User: How does this starting nanobody sit on its target, the nucleoside-triphosphatase THEP1 from Methanopyrus kandleri?

Nanobody: EVQLVESGGGLVQAGGSLRLSCAASGFTDDLGLSYWYRQAPGKQRVVVASISAGGITDYSNSVKGRFTISRDNAKNTVYLQMNSLKPEDTAVYYCARTEEEGVGLELHWGQGTQVTVSS

Target: MPHNVVLTGRPGIGKTTVCLKVRNVLEEEGYTVGGIYCPEIREGGRRIGFEIVDLTEGDRYLLAREGASGPRVGRYGVFVDNLERAAESIERAVKRTDVVIVDEVGPMELKSNAFVDAVRRAADAHTPAIFVVHERSRHPVVVDLREERPDVVRFRVTLSNRDELSDRILEHVLEWLEER

Backbone model:
């Protein structure tokens, strides 16, 4: 029986908006939602980096920034030690919340083995989980989520479906929560 | 309207210390990350240090061990203690802070304060 949702789609199509709409409805229904998401930092329209937000505790810290040292993805240096904190947030959410969101499993986040391990544990756990995964990555954990796992309901976010996807995701997640 | 006001800059001899302050007002998002950036003459503005609302800090390699960022949430103020100053630390120092805007974050800046380190 599936207990994971996986979202793909091109950058900027609205995947985070879909996830946060789902979170808002679940919280209105009285469920707790944990995990992480990674908002862009902008300066007047120019993207200069990313933060990590812990959805349970609200803590925020750097994911990546222009000019930072550390492993690079494009023009950004990645703060790998902070991905260790994100991995801990995911693992706590699996144990302590009703639904886990991980937005995104992508090239920056994949610089941390602890993050990869946390994603695998979240996918293997019985706790309903929503993953946003990079559309083109060939990393084994991404390929598994995007293409291979039998316990996943998969959606590709597009301009034509993005306004209704939160309802479809909620249908699955609420069913899984009610069967518990 | 959000504001960030830096103070504490000045002229100091190499090996000396300064403490910068950044007072924030008008922010409704009390979880924003706070930053110190600097811009040396003719150079791009670069991040020096950051601190989260919960106290998680990051430093550039050029200042690690010499500079300390701290935060007083009751005063809504962020500090940069700069020790063992070098002439290459000469720059305009800017306070910055992120605030939620939609599903993303907007970075807001102070006016900057000059730090000059003489040899």
């Amino acid at each position: 029986m599936p207990h994971n949702v996986v979202l793909t789609g091109r950058p900027g199509i609205g995947k985070t908006t879909v996830c946060l709409k789902v979170r808002n409805v679940l919280e209105e229904e009285g469920y707790t939602v944990g995990g992480i998401y990674c908002p862009e930092i902008r300066e007047g329209g120019r993207r200069i980096g990313f933060e990590i937000v812990d959805l349970t505790e609200g803590d925020r810290y750097l994911l990546a920034r222009e000019g930072a040292s550390g492993p690079r993805v494009g023009r950004y240096g990645v703060f790998v030690d902070n991905l260790e904190r994100a991995a801990e947030s995911i693992e706590r959410a699996v144990k302590r919340t009703d639904v886990v969101i991980v937005d995104e499993v992508g090239p920056m986040e994949l610089k941390s083995n602890a993050f990869v391990d946390a994603v695998r544990r979240a996918a293997d756990a019985h706790t309903p989980a929503i993953f946003v995964v990079h559309e083109r990555s060939r990393h084994p954990v991404v390929v598994d989520l995007r293409e291979e796992r039998p316990d996943v309901v998969r959606f590709r976010v597009t301009l034509s479906n993005r306004d209704e996807l939160s309802d479809r995701i909620l249908e699955h997640v609420l069913e899984w929560l009610e069967e518990r | 309207e959000v504001q960030l006001v830096e103070s504490g800059g000045g002229l100091v001899q190499a090996g000396g210390s300064l403490r910068l302050s950044c007072a924030a007002s008008g922010f409704t998002d009390d979880l924003g990350l706070s930053y110190w950036y600097r811009q040396a003459p003719g150079k791009q503005r670069v991040v020096v240090a950051s601190i989260s609302a919960g106290g998680i800090t990051d430093y550039s390699n050029s200042v690690k061990g010499r500079f300390t960022i701290s935060r007083d949430n009751a005063k809504n103020t962020v500090y940069l203690q700069m020790n063992s100053l070098k002439p290459e630390d000469t720059a305009v120092y800017y306070c910055a802070r992120t605030e939620e805007e939609g599903v993303g974050l907007e970075l807001h800046w102070g006016q900057g304060t000059q730090v000059t380190v003489s040899s």

Model: It lies mainly across the target's strands. Numbering each chain sequentially, CDR3 pairs its backbone with target Glu40 and Arg42, CDR1 covers target Glu51 and Arg60 through Leu62, and CDR2 reaches target Tyr61, Phe79, Asn82 and Arg85. All structures and outcomes here are computed predictions, untested by experiment.

User: The first candidate is p.Asp58Asn in CDR2, where Asp58 touches target Phe79 and hydrogen-bonds to Asn82. Is the predicted effect on affinity positive, negative, or null?

Model: Null, so the start remains the reference, the best design so far. Asn58 keeps the bond but leaves Phe79, while binder Ser52 and Gly54 gain bonds to target Asp59, perhaps compensating.

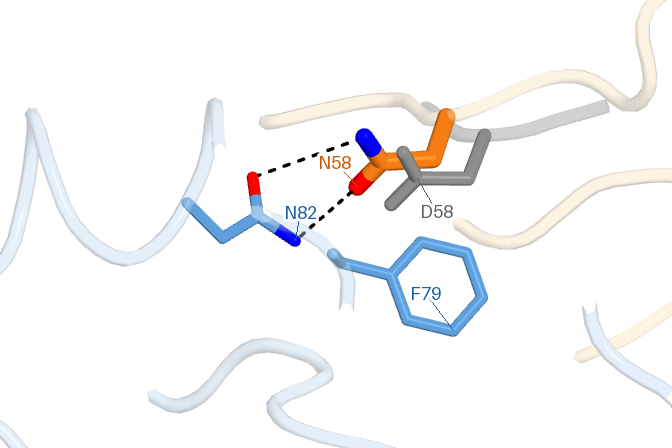
The p.Asp58Asn edit beside target Phe79 and Asn82, with the old side chain gray, the new orange and target residues blue. These views use one predicted model apiece and draw its polar contacts as dashes; the text goes by what most predictions agree on, which may be fewer bonds.

User: In CDR3, Thr98 rests against target Ile41 and Glu51, hydrogen-bonding to the latter. Suppose p.Thr98Asn were present. Would the predicted binder be poorer?

Model: Yes, far poorer. It has no reliable placement on the target, so no contacts explain the drop. Asparagine may fit this partly nonpolar spot badly.

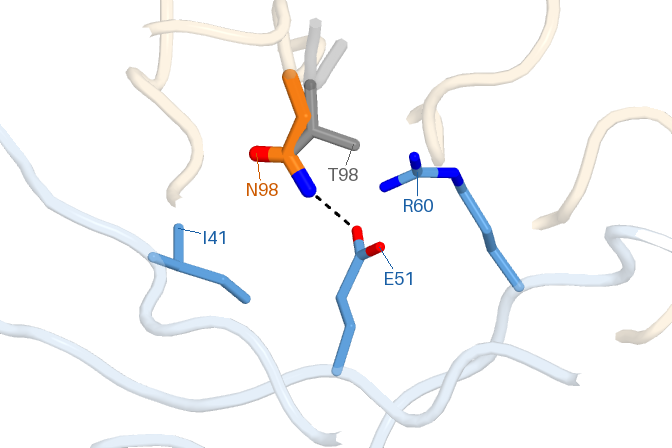
The p.Thr98Asn edit with target Ile41, Glu51 and Arg60.

User: CDR1's Leu31 touches target Gly58 and bonds through its backbone to Arg60, which also forms a salt bridge with CDR3's Glu100. In the model, do p.Leu31Lys and p.Glu100Phe tighten or loosen the complex?

Model: They tighten it, and this candidate becomes the reference. Lys31 keeps only the Gly58 contact, Phe100 lies against target Tyr37 and Arg60, and binder Thr98 gains a bond to Arg60. Aromatic packing may outweigh the salt bridge, though neither edit is isolated.

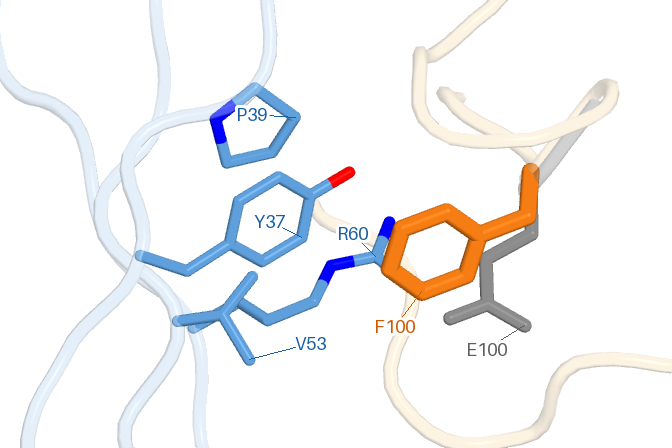
The p.Glu100Phe edit with target Tyr37, Pro39, Val53 and Arg60.

User: Binder Thr98 now touches target Ile41 and bonds to Glu51 and Arg60. Is p.Thr98Glu worth pursuing for binding?

Model: Not for binding, which is predicted to be about unchanged. Glu98 keeps the packing and forms a salt bridge with Arg60, but sits near the like-charged Glu51, and binder Phe100 loses its contacts. These effects may cancel.

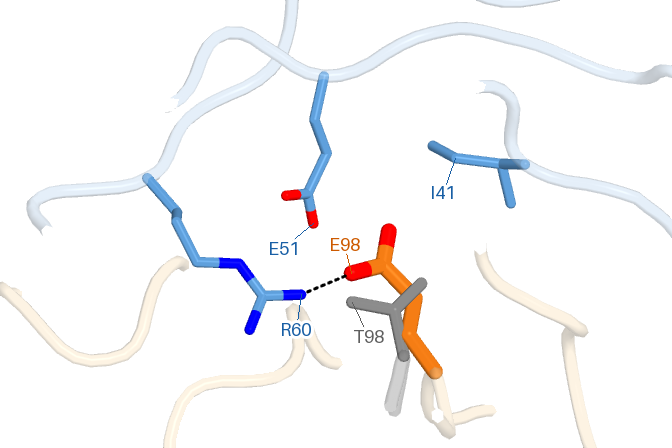
The p.Thr98Glu edit with target Ile41, Glu51 and Arg60.

User: In CDR3, Phe100 meets target Tyr37 and Arg60, while Leu105 covers Pro39, Ile41 and Glu51 and pairs its backbone with Glu40 and Arg42. Is the predicted effect of p.Phe100Leu with p.Leu105Val positive, negative, or null?

Model: Probably negative, so the reference stays. Val105 keeps those contacts, but Leu100 hardly reaches its partners. Losing the ring may be the cost, although the edits come together.

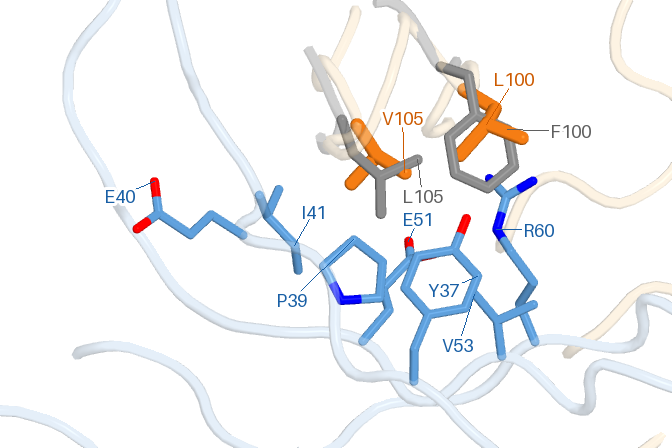
The p.Leu105Val and p.Phe100Leu edits with target Tyr37, Pro39, Ile41, Glu51 and Arg60.

User: Binder Asp58 contacts target Phe79 and Asn82, and binder Thr98 contacts Ile41, Glu51 and Arg60. With p.Asp58Met and p.Thr98Arg, would predicted binding be poorer?

Model: Yes, much poorer, with no dependable binding arrangement. A long, positive side chain beside target Arg60 could be responsible, but the methionine may contribute too.

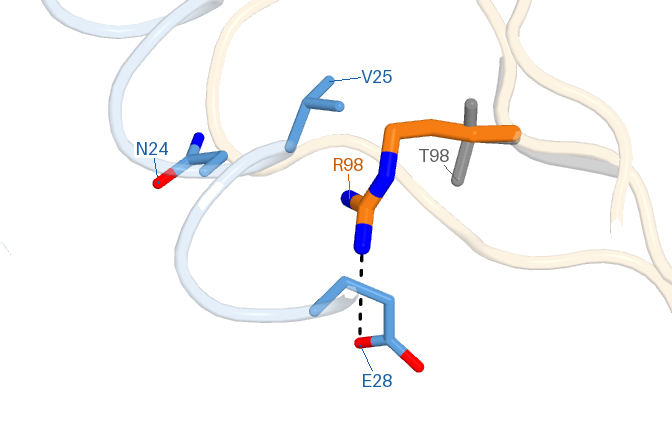
The p.Thr98Arg edit near target Asn24, Val25 and Glu28, with the old binder superimposed on the new pose.

User: CDR3's Val103 touches Leu20 in a target helix, and Leu105 covers target Pro39, Ile41 and Glu51. Do p.Val103Ala and p.Leu105Met tighten or loosen the modelled complex?

Model: They loosen it. Ala103 meets target Thr16 instead, and Met105 adds Arg60, but binder Thr98 leaves target Ile41 and Phe100 leaves target Tyr37. Together the edits may disturb how the loop settles.

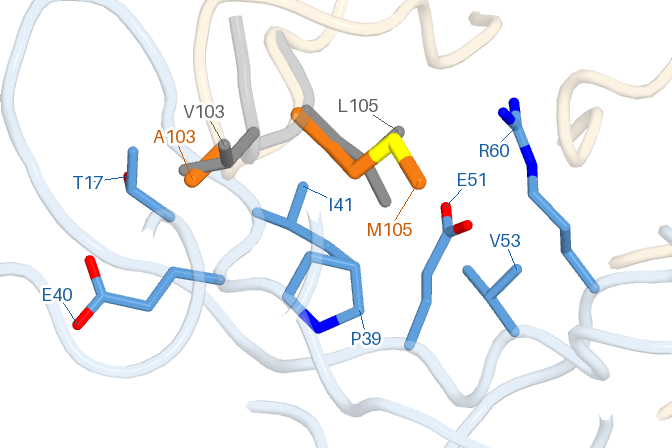
The p.Leu105Met and p.Val103Ala edits with target Thr17, Pro39, Ile41, Glu51 and Arg60.

User: Binder Thr98 contacts target Ile41, Glu51 and Arg60, while CDR3's Leu107 touches Ile48 and pairs its backbone with Arg42. Is p.Thr98Tyr with p.Leu107Gly worth pursuing?

Model: Not for binding; the prediction is about level, and neither edit is kept. Gly107 retains the backbone pairing, and Tyr98 touches Ile41 and Ile48, with a backbone bond to Arg60. Its ring may replace the packing that leucine supplies.

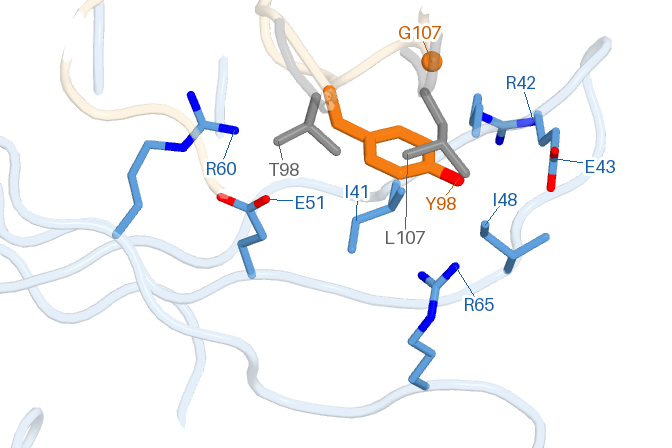
The p.Thr98Tyr and p.Leu107Gly edits with target Ile41, Arg42, Ile48, Glu51 and Arg60.

User: CDR1's Leu33 lies against target Glu51, Arg60, Tyr61 and Leu62. Is the computed effect of p.Leu33Val on affinity positive, negative, or null?

Model: Positive, making this the new reference. Val33 gives up Leu62, but binder Tyr37 gains a bond to target Arg65, and binder Ser52 and Phe100 reach target Tyr61 and Pro39, respectively. The shorter side chain may let its neighbours settle closer.

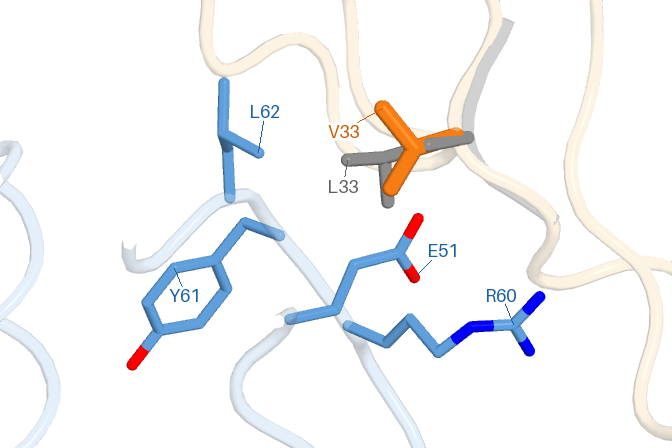
The p.Leu33Val edit with target Glu51, Arg60, Tyr61 and Leu62.

User: Binder Val33 touches target Glu51, Arg60 and Tyr61, and binder Leu105 now covers Pro39, Ile41, Glu51 and Arg60. Suppose p.Val33Ile and p.Leu105Asn were present. Would predicted binding suffer?

Model: Yes, greatly. Ile33 trades Arg60 for target Leu62, and binder Tyr35 loses its bond to Glu51. Asn105 keeps the backbone pairing but exchanges its packing for hydrogen bonds to target Glu40, Glu51 and Arg60. These may not repay the cost of burying a polar group, though either edit could matter.

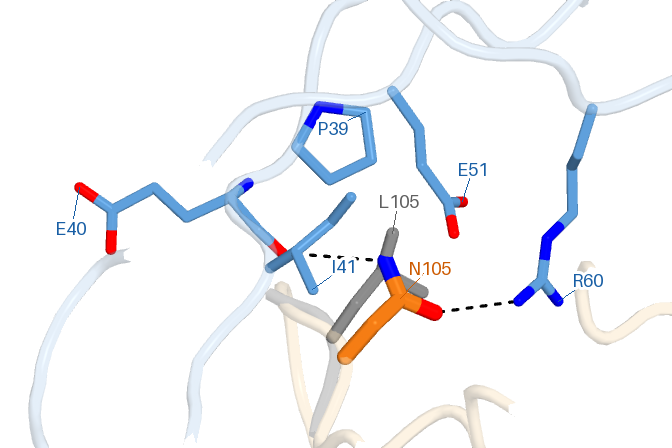
The p.Leu105Asn edit with target Pro39, Glu40, Ile41, Glu51 and Arg60.

User: CDR1's Gly32 only grazes target Arg60. In the model, does p.Gly32Asp tighten or loosen the complex?

Model: It loosens it. Asp32 forms no salt bridge with Arg60. Despite some gains elsewhere, binder Val33 and Ser52 leave target Tyr61, and binder Asp58 loses its bond to Asn82. A side chain here may shift the loop.

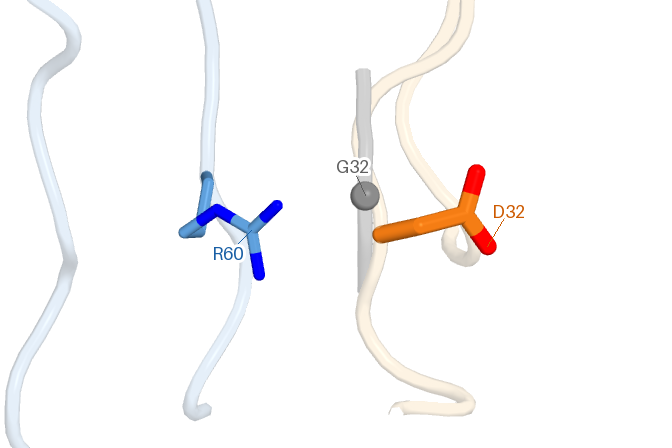
The p.Gly32Asp edit with target Arg60.

User: CDR2's Ala53 makes little contact with target Asp59. Is p.Ala53Val worth pursuing?

Model: Yes, it is predicted to bind slightly better and becomes the reference. Val53 remains peripheral, while binder Ser52 trades target Tyr61 for a bond to Asp59, and binder Val103 leaves Leu20. The benefit is probably indirect.

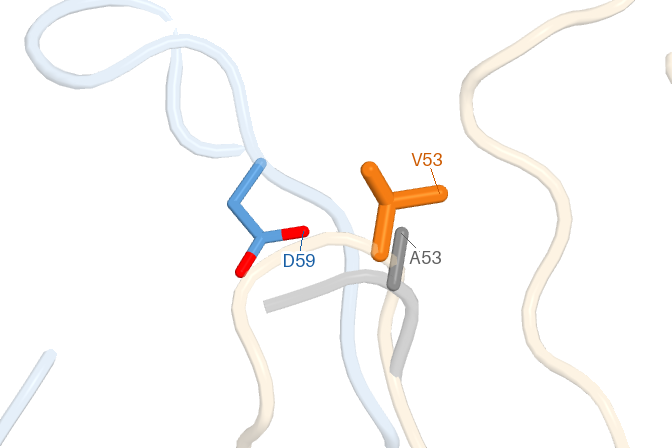
The p.Ala53Val edit with target Asp59.

User: Binder Gly32 still scarcely meets target Arg60. Is the predicted effect of p.Gly32Met positive, negative, or null?

Model: Negative. Met32 also hardly reaches Arg60, and binder Leu107 leaves target Ile48, although other contacts appear. With both a charged and a nonpolar replacement faring worse, the loop may need glycine's small size or backbone freedom.

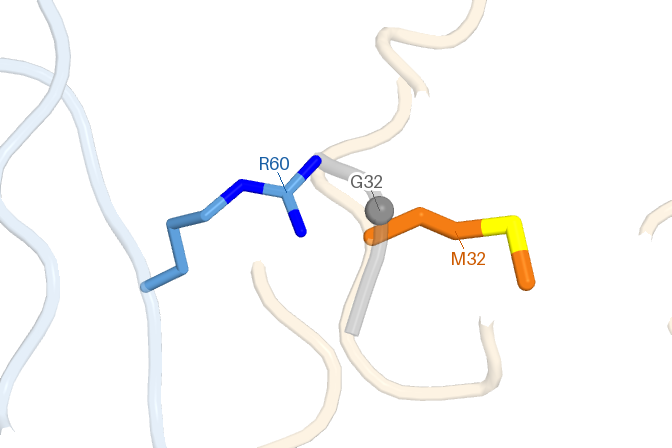
The p.Gly32Met edit with target Arg60.

User: CDR1's Lys31 rests on target Gly58 and now hydrogen-bonds to its backbone. Would p.Lys31Asn make a poorer binder in the model?

Model: No, about as good as before, so the reference keeps lysine. Asn31 retains the bond without the packing, suggesting that a positive charge is unnecessary here.

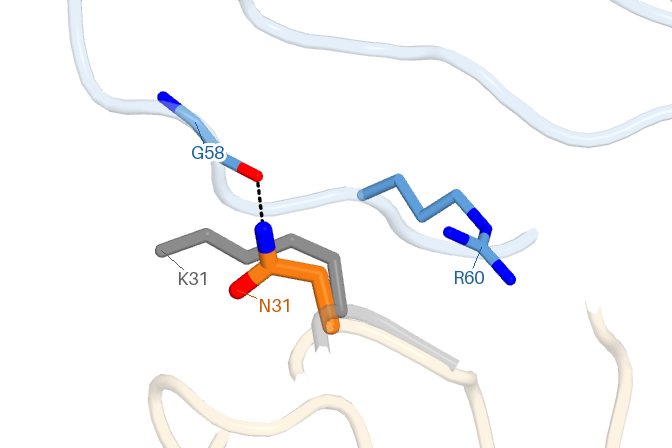
The p.Lys31Asn edit with target Gly58 and Arg60.

User: CDR2's Ser52 hydrogen-bonds to target Asp59. Does p.Ser52Arg tighten or loosen the computed complex?

Model: It loosens it greatly. Arg52 forms a salt bridge with Asp59 and touches target Tyr61, but approaches the target's positive Arg85. Binder Ile56 loses Tyr61 and Arg85, and binder Gly54 loses its bond to Asp59. Crowding and repulsion likely outweigh the salt bridge.

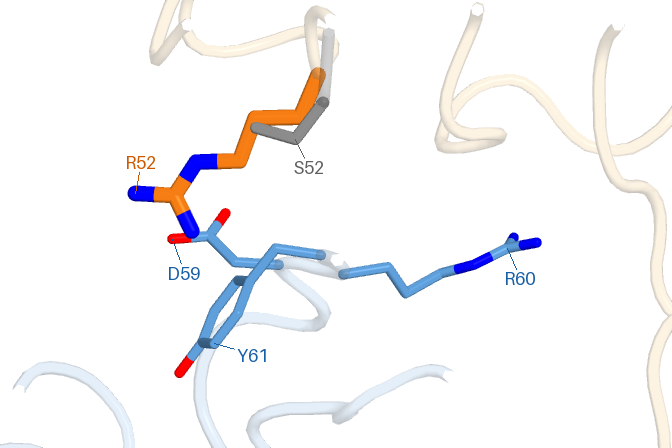
The p.Ser52Arg edit with target Asp59, Arg60 and Tyr61.

User: Which candidate ranks highest overall?

Model: The one carrying p.Leu31Lys, p.Leu33Val, p.Ala53Val and p.Glu100Phe. It is predicted to bind far better than the start, with a confidently modelled interface.

Its sequence: EVQLVESGGGLVQAGGSLRLSCAASGFTDDKGVSYWYRQAPGKQRVVVASISVGGITDYSNSVKGRFTISRDNAKNTVYLQMNSLKPEDTAVYYCARTEFEGVGLELHWGQGTQVTVSS

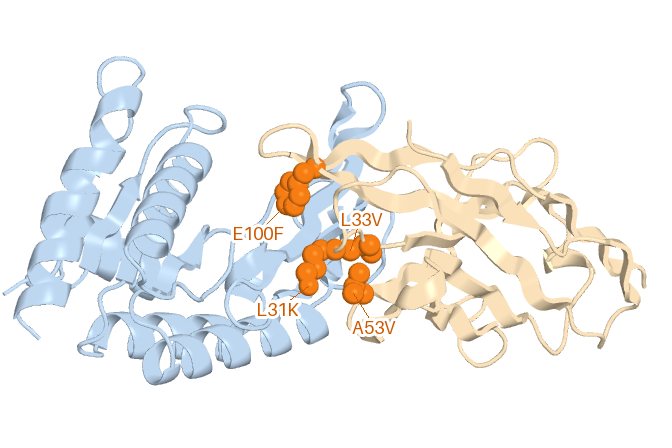
The final complex, with the target pale blue, the binder pale orange and side chains that differ from the start as orange spheres.

User: What does this target want from a binder?

Model: The predictions favor a CDR3 whose backbone at 105 and 107 pairs with the target strand at Glu40 and Arg42. They favor leucine at 105 over target Pro39 and Ile41, and an aromatic ring at 100 against target Tyr37 and Arg60, though both preferences rest on paired edits. Threonine suits 98, bonding to target Glu51 and Arg60, while glutamate is tolerated, as is tyrosine alongside Gly107.

In CDR1 they favor lysine or asparagine at 31, glycine at 32 and compact valine at 33, with nearby Tyr35 bonding to target Glu51. In CDR2 they favor small, polar Ser52 by target Asp59, nonpolar Ile56 against target Tyr61 and Arg85, and, slightly, valine at 53.

They argue against asparagine at 98, arginine at 52 and replacing Gly32, and, from paired edits only, against arginine at 98 and asparagine at 105. An added salt bridge or hydrogen bond is not expected to help when it costs the surrounding packing.